Changes to a nanobody directed at a BACON domain-containing protein

The target was a BACON domain-containing protein from Bacteroidota, possibly a single domain of it, with this sequence: MITCLLFGVIAQANVNLRYYNKDSKTHKFEVKIAGSTKTVEFGSSRTASVTIQGGSEKAEIKTDCGWITVTNNSKIEIKDGCIVIK

Its site consisted mainly of β-strands, together with a short loop. The binder was a nanobody, which started from this sequence: EVQLLESGGGEVQPGGSLRLSCAASGFTFSNYYMSWYRQAPGKQREWVSVISLGGNTDYAESVKGRFTISRDNAKNTLYLQMSSLRAEDTAVYYCAKHKGNQAYYDDRGVAYWGQGTLVTVKP

Backbone model:
């Protein structure tokens, strides 16, 4: 990470999530990151990782149950269309 | 101690406008999702609008396009601008502080409620 130290806090950041989707359906949630809007897929019945690119270490996800803020390297669980941070 | 003090309610004719305010104290306002709810006589309290930590907003379908939620983190104040008011908007409106980084479309996770302010839209 020597290059990141040379650039300090101006380095681009992303939100990496490890998720477990307990639902039998793939979820597509609207995600807000640094003023941008994206749709992110969370594959059914599996544990996986996803990276939300956008120059921030925080993202806001619109789930079927409401909104939740997640941060870089969060572990999350998806059940009944809702997200819980582990 | 957390306090949420709503103001701005009153009587208005159909098609009119009102601006509700919620003065918040006792917590770091900018770290919390904030919402408006309402309760009409004889009905359950229902979600109206949410504003996130980053200023992202969402609305119940019945108010979309007519109501605007906003926050002023420097003044610790939540607002609801209501326009094109209808008789069915008559209710007590409540400011709600959520438990942190999340807000549900129902009242799960609401940590504190204000006392409410009455909005009456005359027929």
């Amino acid at each position: 990470m020597i290059t990141c130290l040379l650039f300090g806090v101006i380095a681009q950041a992303n939100v990496n999530l490890r998720y477990y989707n307990k639902d039998s359906k793939t979820h597509k949630f609207e995600v807000k990151i640094a003023g941008s809007t994206k749709t992110v897929e969370f594959g059914s019945s599996r544990t996986a990782s996803v990276t939300i690119q956008g120059g921030s270490e925080k993202a806001e996800i619109k789930t079927d149950c409401g909104w939740i803020t997640v941060t870089n390297n969060s572990k999350i669980e998806i059940k009944d269309g809702c997200i819980v941070i582990k | 101690e957390v306090q949420l003090l709503e103001s701005g309610g009153g009587e208005v004719q159909p098609g009119g406008s009102l601006r509700l305010s919620c003065a918040a104290s006792g917590f770091t306002f900018s770290n919390y999702y904030m919402s408006w709810y309402r309760q009409a006589p004889g009905k359950q309290r229902e979600w109206v609008s949410v504003i996130s930590l980053g200023g992202n907003t969402d609305y119940a379908e019945s108010v979309k396009g007519r109501f605007t939620i906003s926050r002023d983190n420097a003044k610790n104040t939540l607002y609801l601008q209501m326009s094109s008011l209808r008789a069915e908007d008559t209710a007590v409106y409540y400011c709600a502080k959520h438990k942190g980084n999340q807000a549900y479309y129902d009242d799960r996770g609401v940590a504190y409620w204000g006392q409410g302010t009455l909005v009456t839209v005359k027929p």

Residues were numbered sequentially along each chain, not by an antibody scheme. Every structure and binding outcome described here was computed rather than measured.

At the start, the binder's third complementarity-determining region (CDR3) ran alongside target residues Asp64 to Thr69, pairing with them through backbone hydrogen bonds. Tyr33 of CDR1 lay against the same stretch, while CDR2 met the target's charged Lys32, Glu60 and Lys62. Each step was made on the best design so far and compared with it.

Step 1. Lysine in place of the binder's Tyr33, methionine in place of Gln102 and histidine in place of Ala103 were predicted to impair binding greatly. Tyr33 had rested on target Trp67 and hydrogen-bonded to Thr69, while the two CDR3 residues had met Ile68 and Trp67. Losing the aromatic ring may have mattered, but the variant could not be placed reliably, so its contacts were unknown.

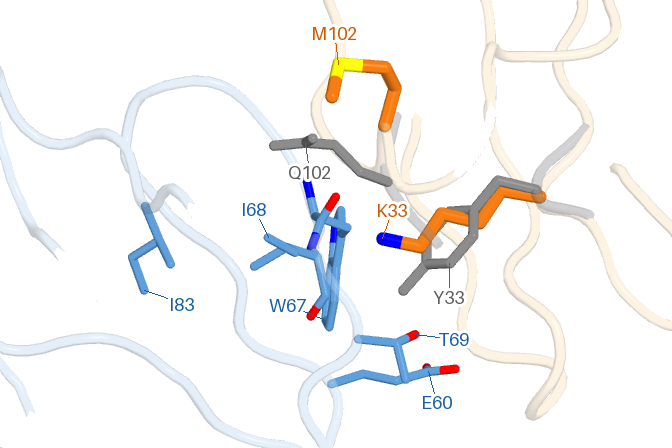
Lysine in place of Tyr33 and methionine in place of Gln102, overlaid on the earlier pose, with old side chains gray, new ones orange and target residues, including Trp67, Ile68 and Thr69, blue. Only one of the repeated predictions is pictured each time, with dashes for its possible hydrogen bonds; the text counts only contacts that most of the models share.

Step 2. With phenylalanine in place of Tyr33, lysine in place of Ser52 and tyrosine in place of Asp58, predicted binding was weaker. No dependable pose emerged. Phenylalanine kept the ring but lacked the hydroxyl for bonding to target Thr69, and the CDR2 changes replaced a hydrogen-bond partner of target Glu60 and the salt-bridge partner of Lys62.

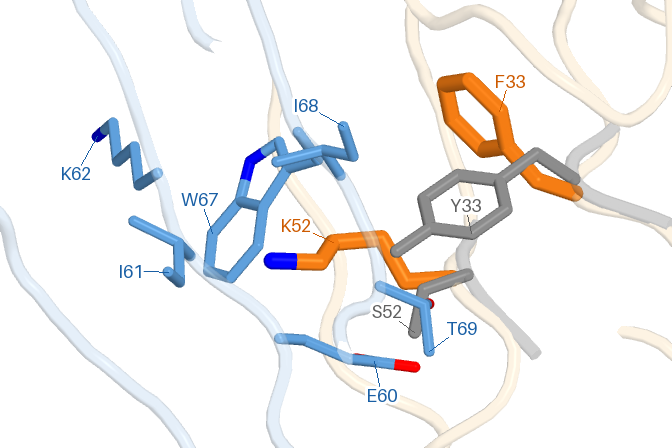
Phenylalanine in place of Tyr33 and lysine in place of Ser52, overlaid on the earlier pose near target Glu60, Trp67 and Thr69.

Step 3. Threonine in place of Tyr33, glycine in place of Asn101 and alanine in place of Tyr104 were predicted to destabilize the complex severely. The two tyrosines had covered target Trp67 and Cys65, and Asn101 had paired with the backbone of Thr69. The smaller residues probably offered less packing and a looser CDR3, though their placement was uncertain.

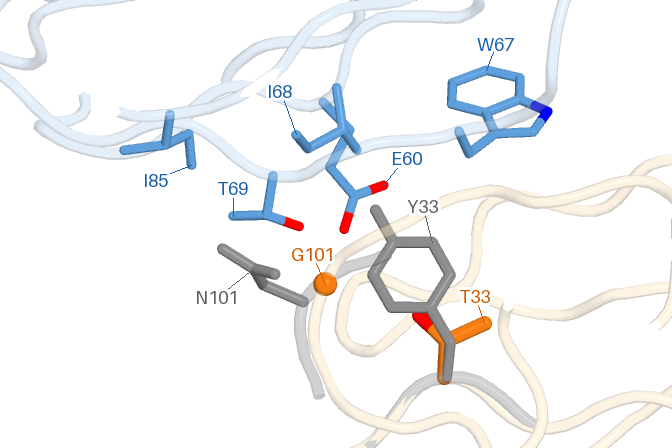
Glycine in place of Asn101 and threonine in place of Tyr33, overlaid on the earlier pose near target Trp67 and Thr69.

Step 4. Lysine in place of Ala103 and phenylalanine in place of Tyr104 left predicted binding much reduced. These CDR3 positions had supplied a backbone bond to target Trp67 and packing against Cys65. Both replacements could in principle have done the same, so the old contacts did not explain the loss, and new ones could not be assigned.

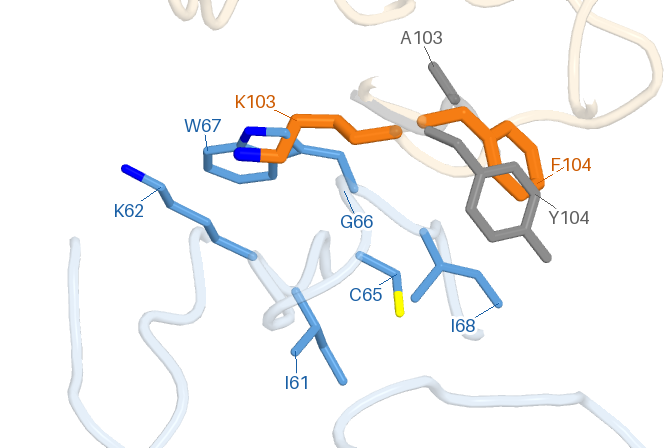
Phenylalanine in place of Tyr104 and lysine in place of Ala103, overlaid on the earlier pose near target Cys65 and Trp67.

Step 5. In CDR3, phenylalanine in place of Tyr105 and aspartate in place of both Arg108 and Ala111 were predicted to be very harmful. Tyr105 had lain across target Asp64, Cys65 and Gly66, whereas Arg108 had only grazed Cys65 and Ala111 had lacked a lasting contact. The variant's pose was unreliable; either the missing hydroxyl or the shift toward negative charge could have contributed.

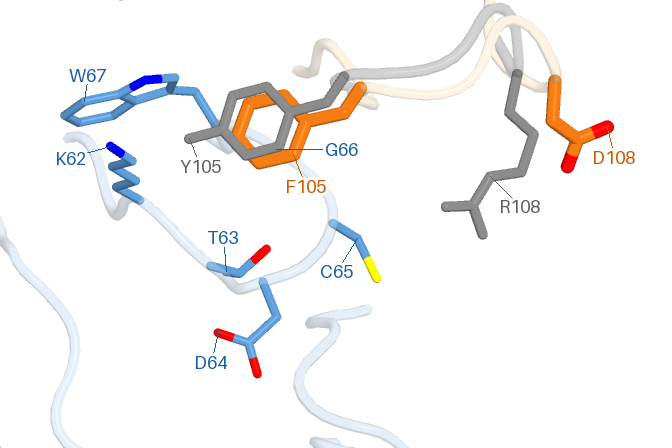
Phenylalanine in place of Tyr105 and aspartate in place of Arg108, with target Asp64, Cys65 and Gly66.

Step 6. Asparagine in place of Tyr33 and glutamate in place of Gln102 were predicted to impair binding. Asparagine could form hydrogen bonds but had no ring to set against target Trp67, and glutamate put a charge where glutamine had touched the hydrophobic Ile68. Both were plausible costs, although there was no trustworthy pose to confirm them.

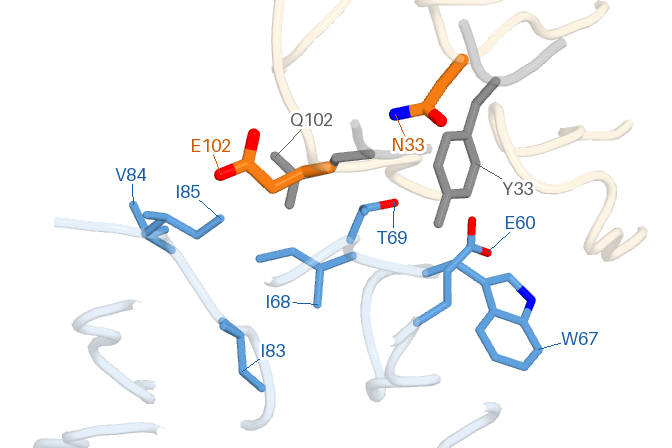
Glutamate in place of Gln102 and asparagine in place of Tyr33, with target Trp67, Ile68 and Thr69.

Step 7. Given aspartate in place of Gly54, arginine in place of Asp58 and histidine in place of Tyr105, the binder showed far weaker predicted binding. The backbone of Gly54 had bonded to target Glu60, and Asp58 had paired with Lys62, so both CDR2 changes may have brought like charges together. Histidine also offered the target loop a smaller ring. The new arrangement remained unresolved.

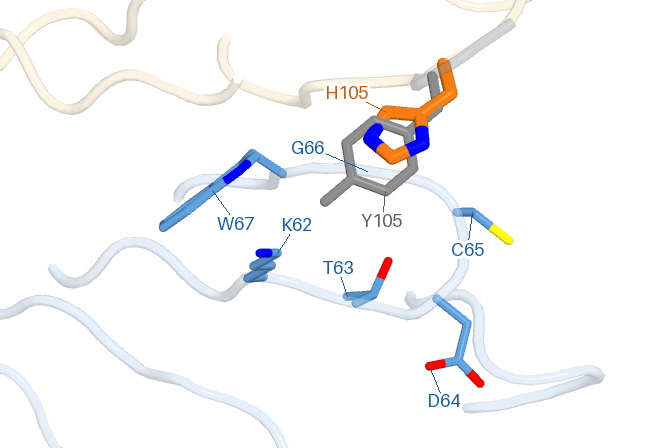
Histidine in place of Tyr105, overlaid on the earlier pose near target Asp64, Cys65 and Gly66.

Step 8. Tyrosine in place of both Ser52 and Leu53, with arginine in place of Tyr104, was predicted to destabilize the complex greatly. Ser52 had hydrogen-bonded to target Glu60, which Leu53 had merely brushed, and two rings may have crowded this part of CDR2. Arginine removed the aromatic surface facing target Cys65. No convincing pose was found, and the starting design remained the best so far.

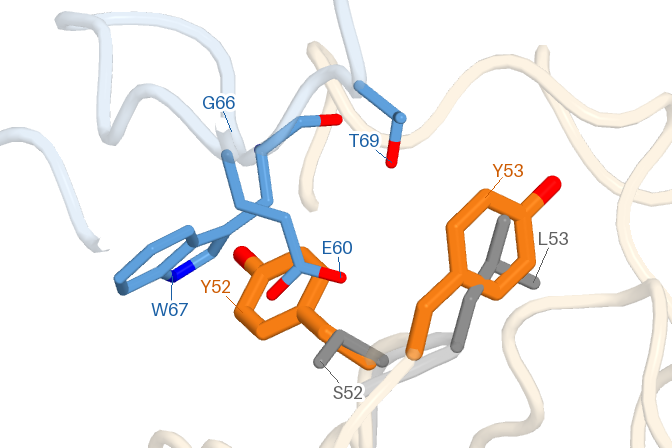
Tyrosine in place of both Leu53 and Ser52, overlaid on the earlier pose near target Glu60 and Thr69.

Step 9. Isoleucine in place of Gln102 and tryptophan in place of Tyr104 were predicted to improve binding. The new CDR3 side chains kept the old target partners, Ile68 and Cys65 respectively, while the pose shifted. Isoleucine probably matched the nonpolar Ile68 better than glutamine had, but neither change was tested alone. Both were carried forward.

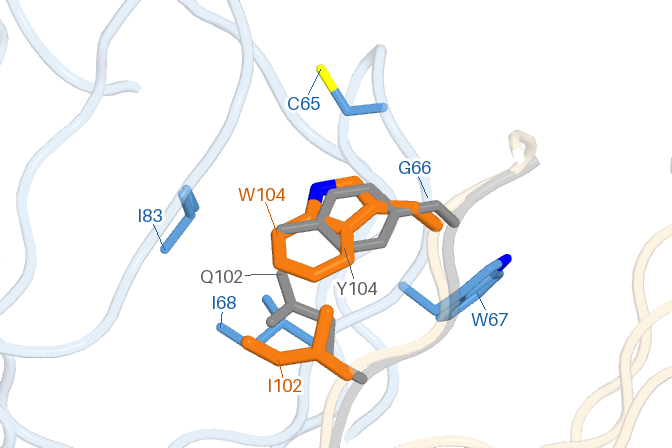
Tryptophan in place of Tyr104 and isoleucine in place of Gln102, with target Cys65, Ile68 and Ile83.

Step 10. With tyrosine in place of Asn101 and lysine in place of Arg108, predicted binding was sharply reduced. Asn101 had by now both bonded to and rested against target Thr69, while Arg108 had only skimmed Cys65 and Cys82. Since lysine preserved the charge, the bulky tyrosine seemed the likelier cause, though the variant's contacts could not be established.

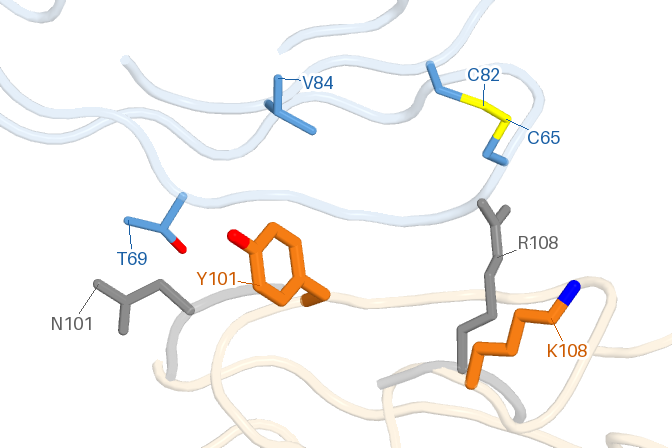
Tyrosine in place of Asn101 and lysine in place of Arg108, overlaid on the earlier pose near target Cys65, Thr69 and Cys82.

Step 11. Tyrosine in place of Trp104, glycine in place of Arg108 and aspartate in place of Ala111 were predicted to stabilize the complex. The restored tyrosine lay against target Cys65, as tryptophan had, and neither Gly108 nor Asp111 touched the target consistently, so the contacts did not account for the gain. Asp111, also present in step 5, was evidently acceptable in this setting. The variant, still carrying Ile102, became the best design so far.

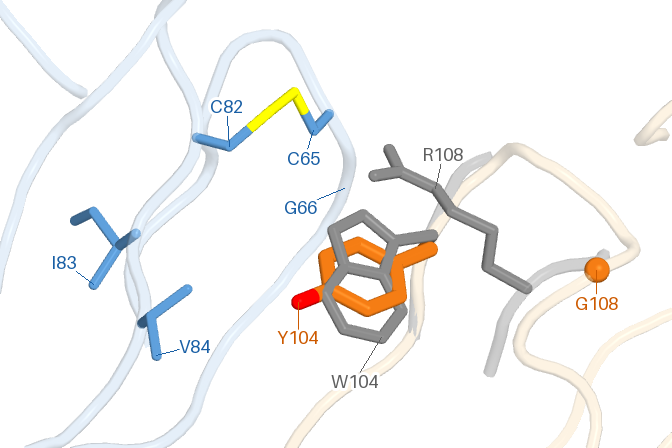
Tyrosine in place of Trp104 and glycine in place of Arg108, with target Cys65, Gly66 and Cys82.

Step 12. Asparagine in place of Ala103 and methionine in place of Tyr104 were predicted to be highly harmful. Ala103 had paired with the backbone of target Trp67, and Tyr104 had covered Cys65. The variant had no well-defined pose. As in step 4, a larger residue at 103 may have disturbed the pairing, but position 104 changed on both occasions.

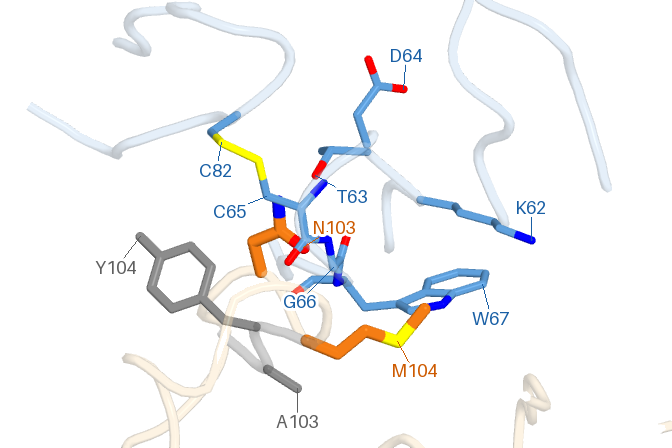
Methionine in place of Tyr104 and asparagine in place of Ala103, overlaid on the earlier pose near target Cys65 and Trp67.

Step 13. Tryptophan in place of Tyr33, isoleucine in place of Asp58 and aspartate in place of Asn101 made predicted binding much weaker. In the best design so far, Tyr33 touched target Trp67, Ile68 and Thr69, and Asp58 supplemented its Lys62 salt bridge with packing and a hydrogen bond to Trp67. The new geometry was uncertain, but isoleucine's side chain could make neither polar interaction, tryptophan lacked tyrosine's hydroxyl, and Asp101 added charge at a position that had faced target Thr69.

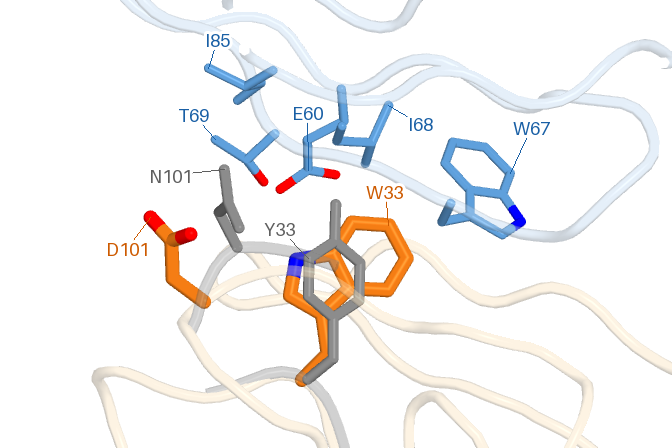
Tryptophan in place of Tyr33 and aspartate in place of Asn101, overlaid on the earlier pose near target Trp67 and Thr69.

Step 14. Lysine in place of Tyr33 and phenylalanine in place of Tyr105 were predicted to impair binding severely. The binder could not be positioned with confidence. Phenylalanine retained a ring for the target loop around Cys65, whereas flexible lysine seemed a poor substitute for the ring against Trp67 and Ile68; their effects could not be separated.

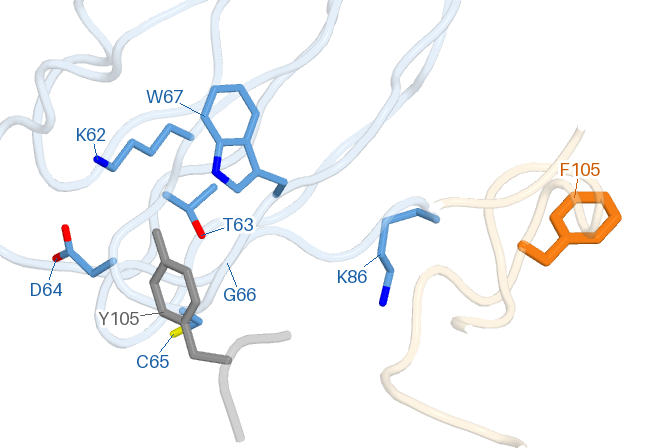
Phenylalanine in place of Tyr105, overlaid on the earlier pose near target Asp64, Cys65 and Gly66.

Step 15. With lysine in place of Ile102 and phenylalanine in place of Tyr105, predicted binding was greatly reduced. Lysine put a charge at the position that had met target Ile68, as glutamate had in step 6, and again no reliable pose resulted. However, all three variants carrying Phe105 had fared badly, so the hydroxyl lost beside the target loop may also have mattered.

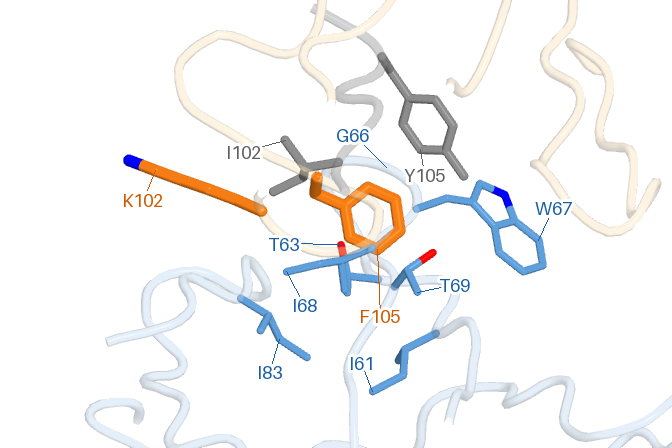
Phenylalanine in place of Tyr105 and lysine in place of Ile102, overlaid on the earlier pose near target Gly66 and Ile68.

Step 16. Methionine in place of Tyr33, glutamine in place of Leu53 and histidine in place of Gly54 were predicted to destabilize the complex markedly. Methionine could not reproduce tyrosine's hydrogen bonds to target Thr69. Leu53 had made little contact, but replacing glycine may have distorted the CDR2 backbone that bonded to target Glu60. The modelled pose was too doubtful to tell.

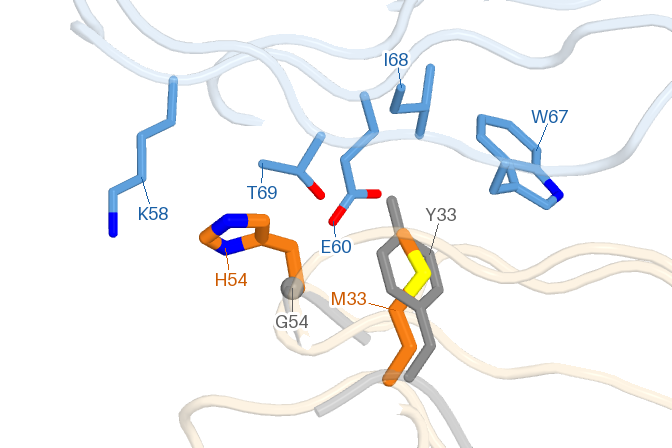
Methionine in place of Tyr33 and histidine in place of Gly54, with target Glu60, Trp67 and Thr69.

Step 17. Glutamine in place of Asp58, tryptophan in place of Asn101 and methionine in place of Tyr104 were predicted to be very harmful. Glutamine lacked the charge that had complemented target Lys62, tryptophan added bulk where asparagine had met Thr69, and methionine removed the ring against Cys65. With the new contacts undetermined, any of these could have been responsible.

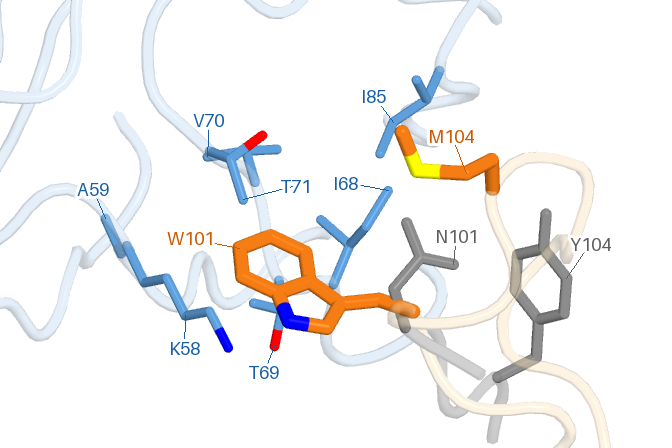
Tryptophan in place of Asn101 and methionine in place of Tyr104, overlaid on the earlier pose near target Ile68 and Thr69.

Step 18. With arginine in place of Ser52, tryptophan in place of Leu53 and threonine in place of Asp58, predicted binding was far weaker. Arginine might have complemented target Glu60, serine's former partner, but it and tryptophan were perhaps too large, and threonine could not form the salt bridge to Lys62. This altered CDR2 yielded no credible pose.

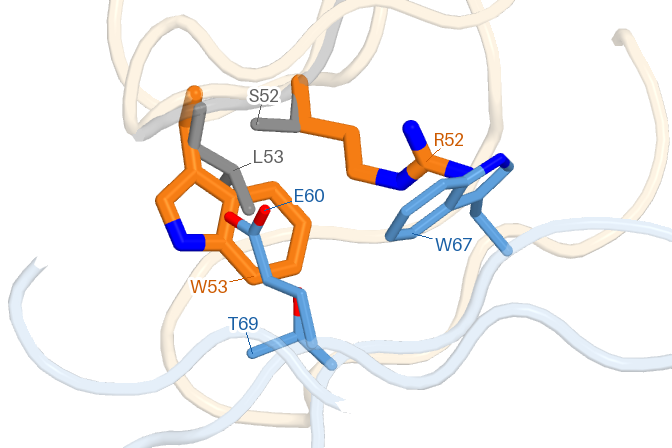
Tryptophan in place of Leu53 and arginine in place of Ser52, overlaid on the earlier pose near target Glu60, Trp67 and Thr69.

The best design overall came from step 11 and had this sequence: EVQLLESGGGEVQPGGSLRLSCAASGFTFSNYYMSWYRQAPGKQREWVSVISLGGNTDYAESVKGRFTISRDNAKNTLYLQMSSLRAEDTAVYYCAKHKGNIAYYDDGGVDYWGQGTLVTVKP

It carried isoleucine in place of Gln102, glycine in place of Arg108 and aspartate in place of Ala111. Its predicted binding was much stronger than that of the starting design, and its interface was modelled with moderate confidence.

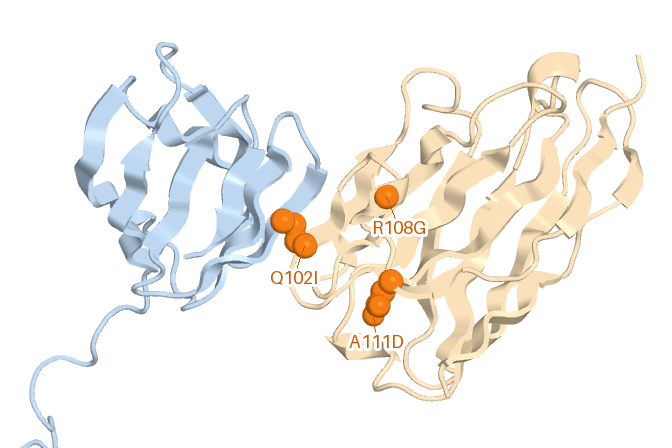
The whole final complex, with the target pale blue, the binder pale orange and the side chains that differed from the start as orange spheres.

Taken together, the predictions favored a binder whose residues 101, 103 and 105 paired with the backbone of target Thr69, Trp67 and Cys65. Along this stretch they favored compact Asn101 and Ala103, hydrophobic isoleucine at 102 against target Ile68, tyrosine or tryptophan at 104 against Cys65, and tyrosine at 105 over the loop. Outside CDR3, they favored Tyr33, with its ring on target Trp67 and its hydroxyl available to Thr69; small Ser52 and Gly54, with polar Asn56, around target Glu60; and acidic Asp58 opposite target Lys62. Because changes always came in groups, and Asn56 was never varied, each preference remained an inference. The predictions disfavored combinations that replaced Tyr33, Asp58 or Tyr105, enlarged residues 52 to 54, 101 or 103, or placed a charge at 102.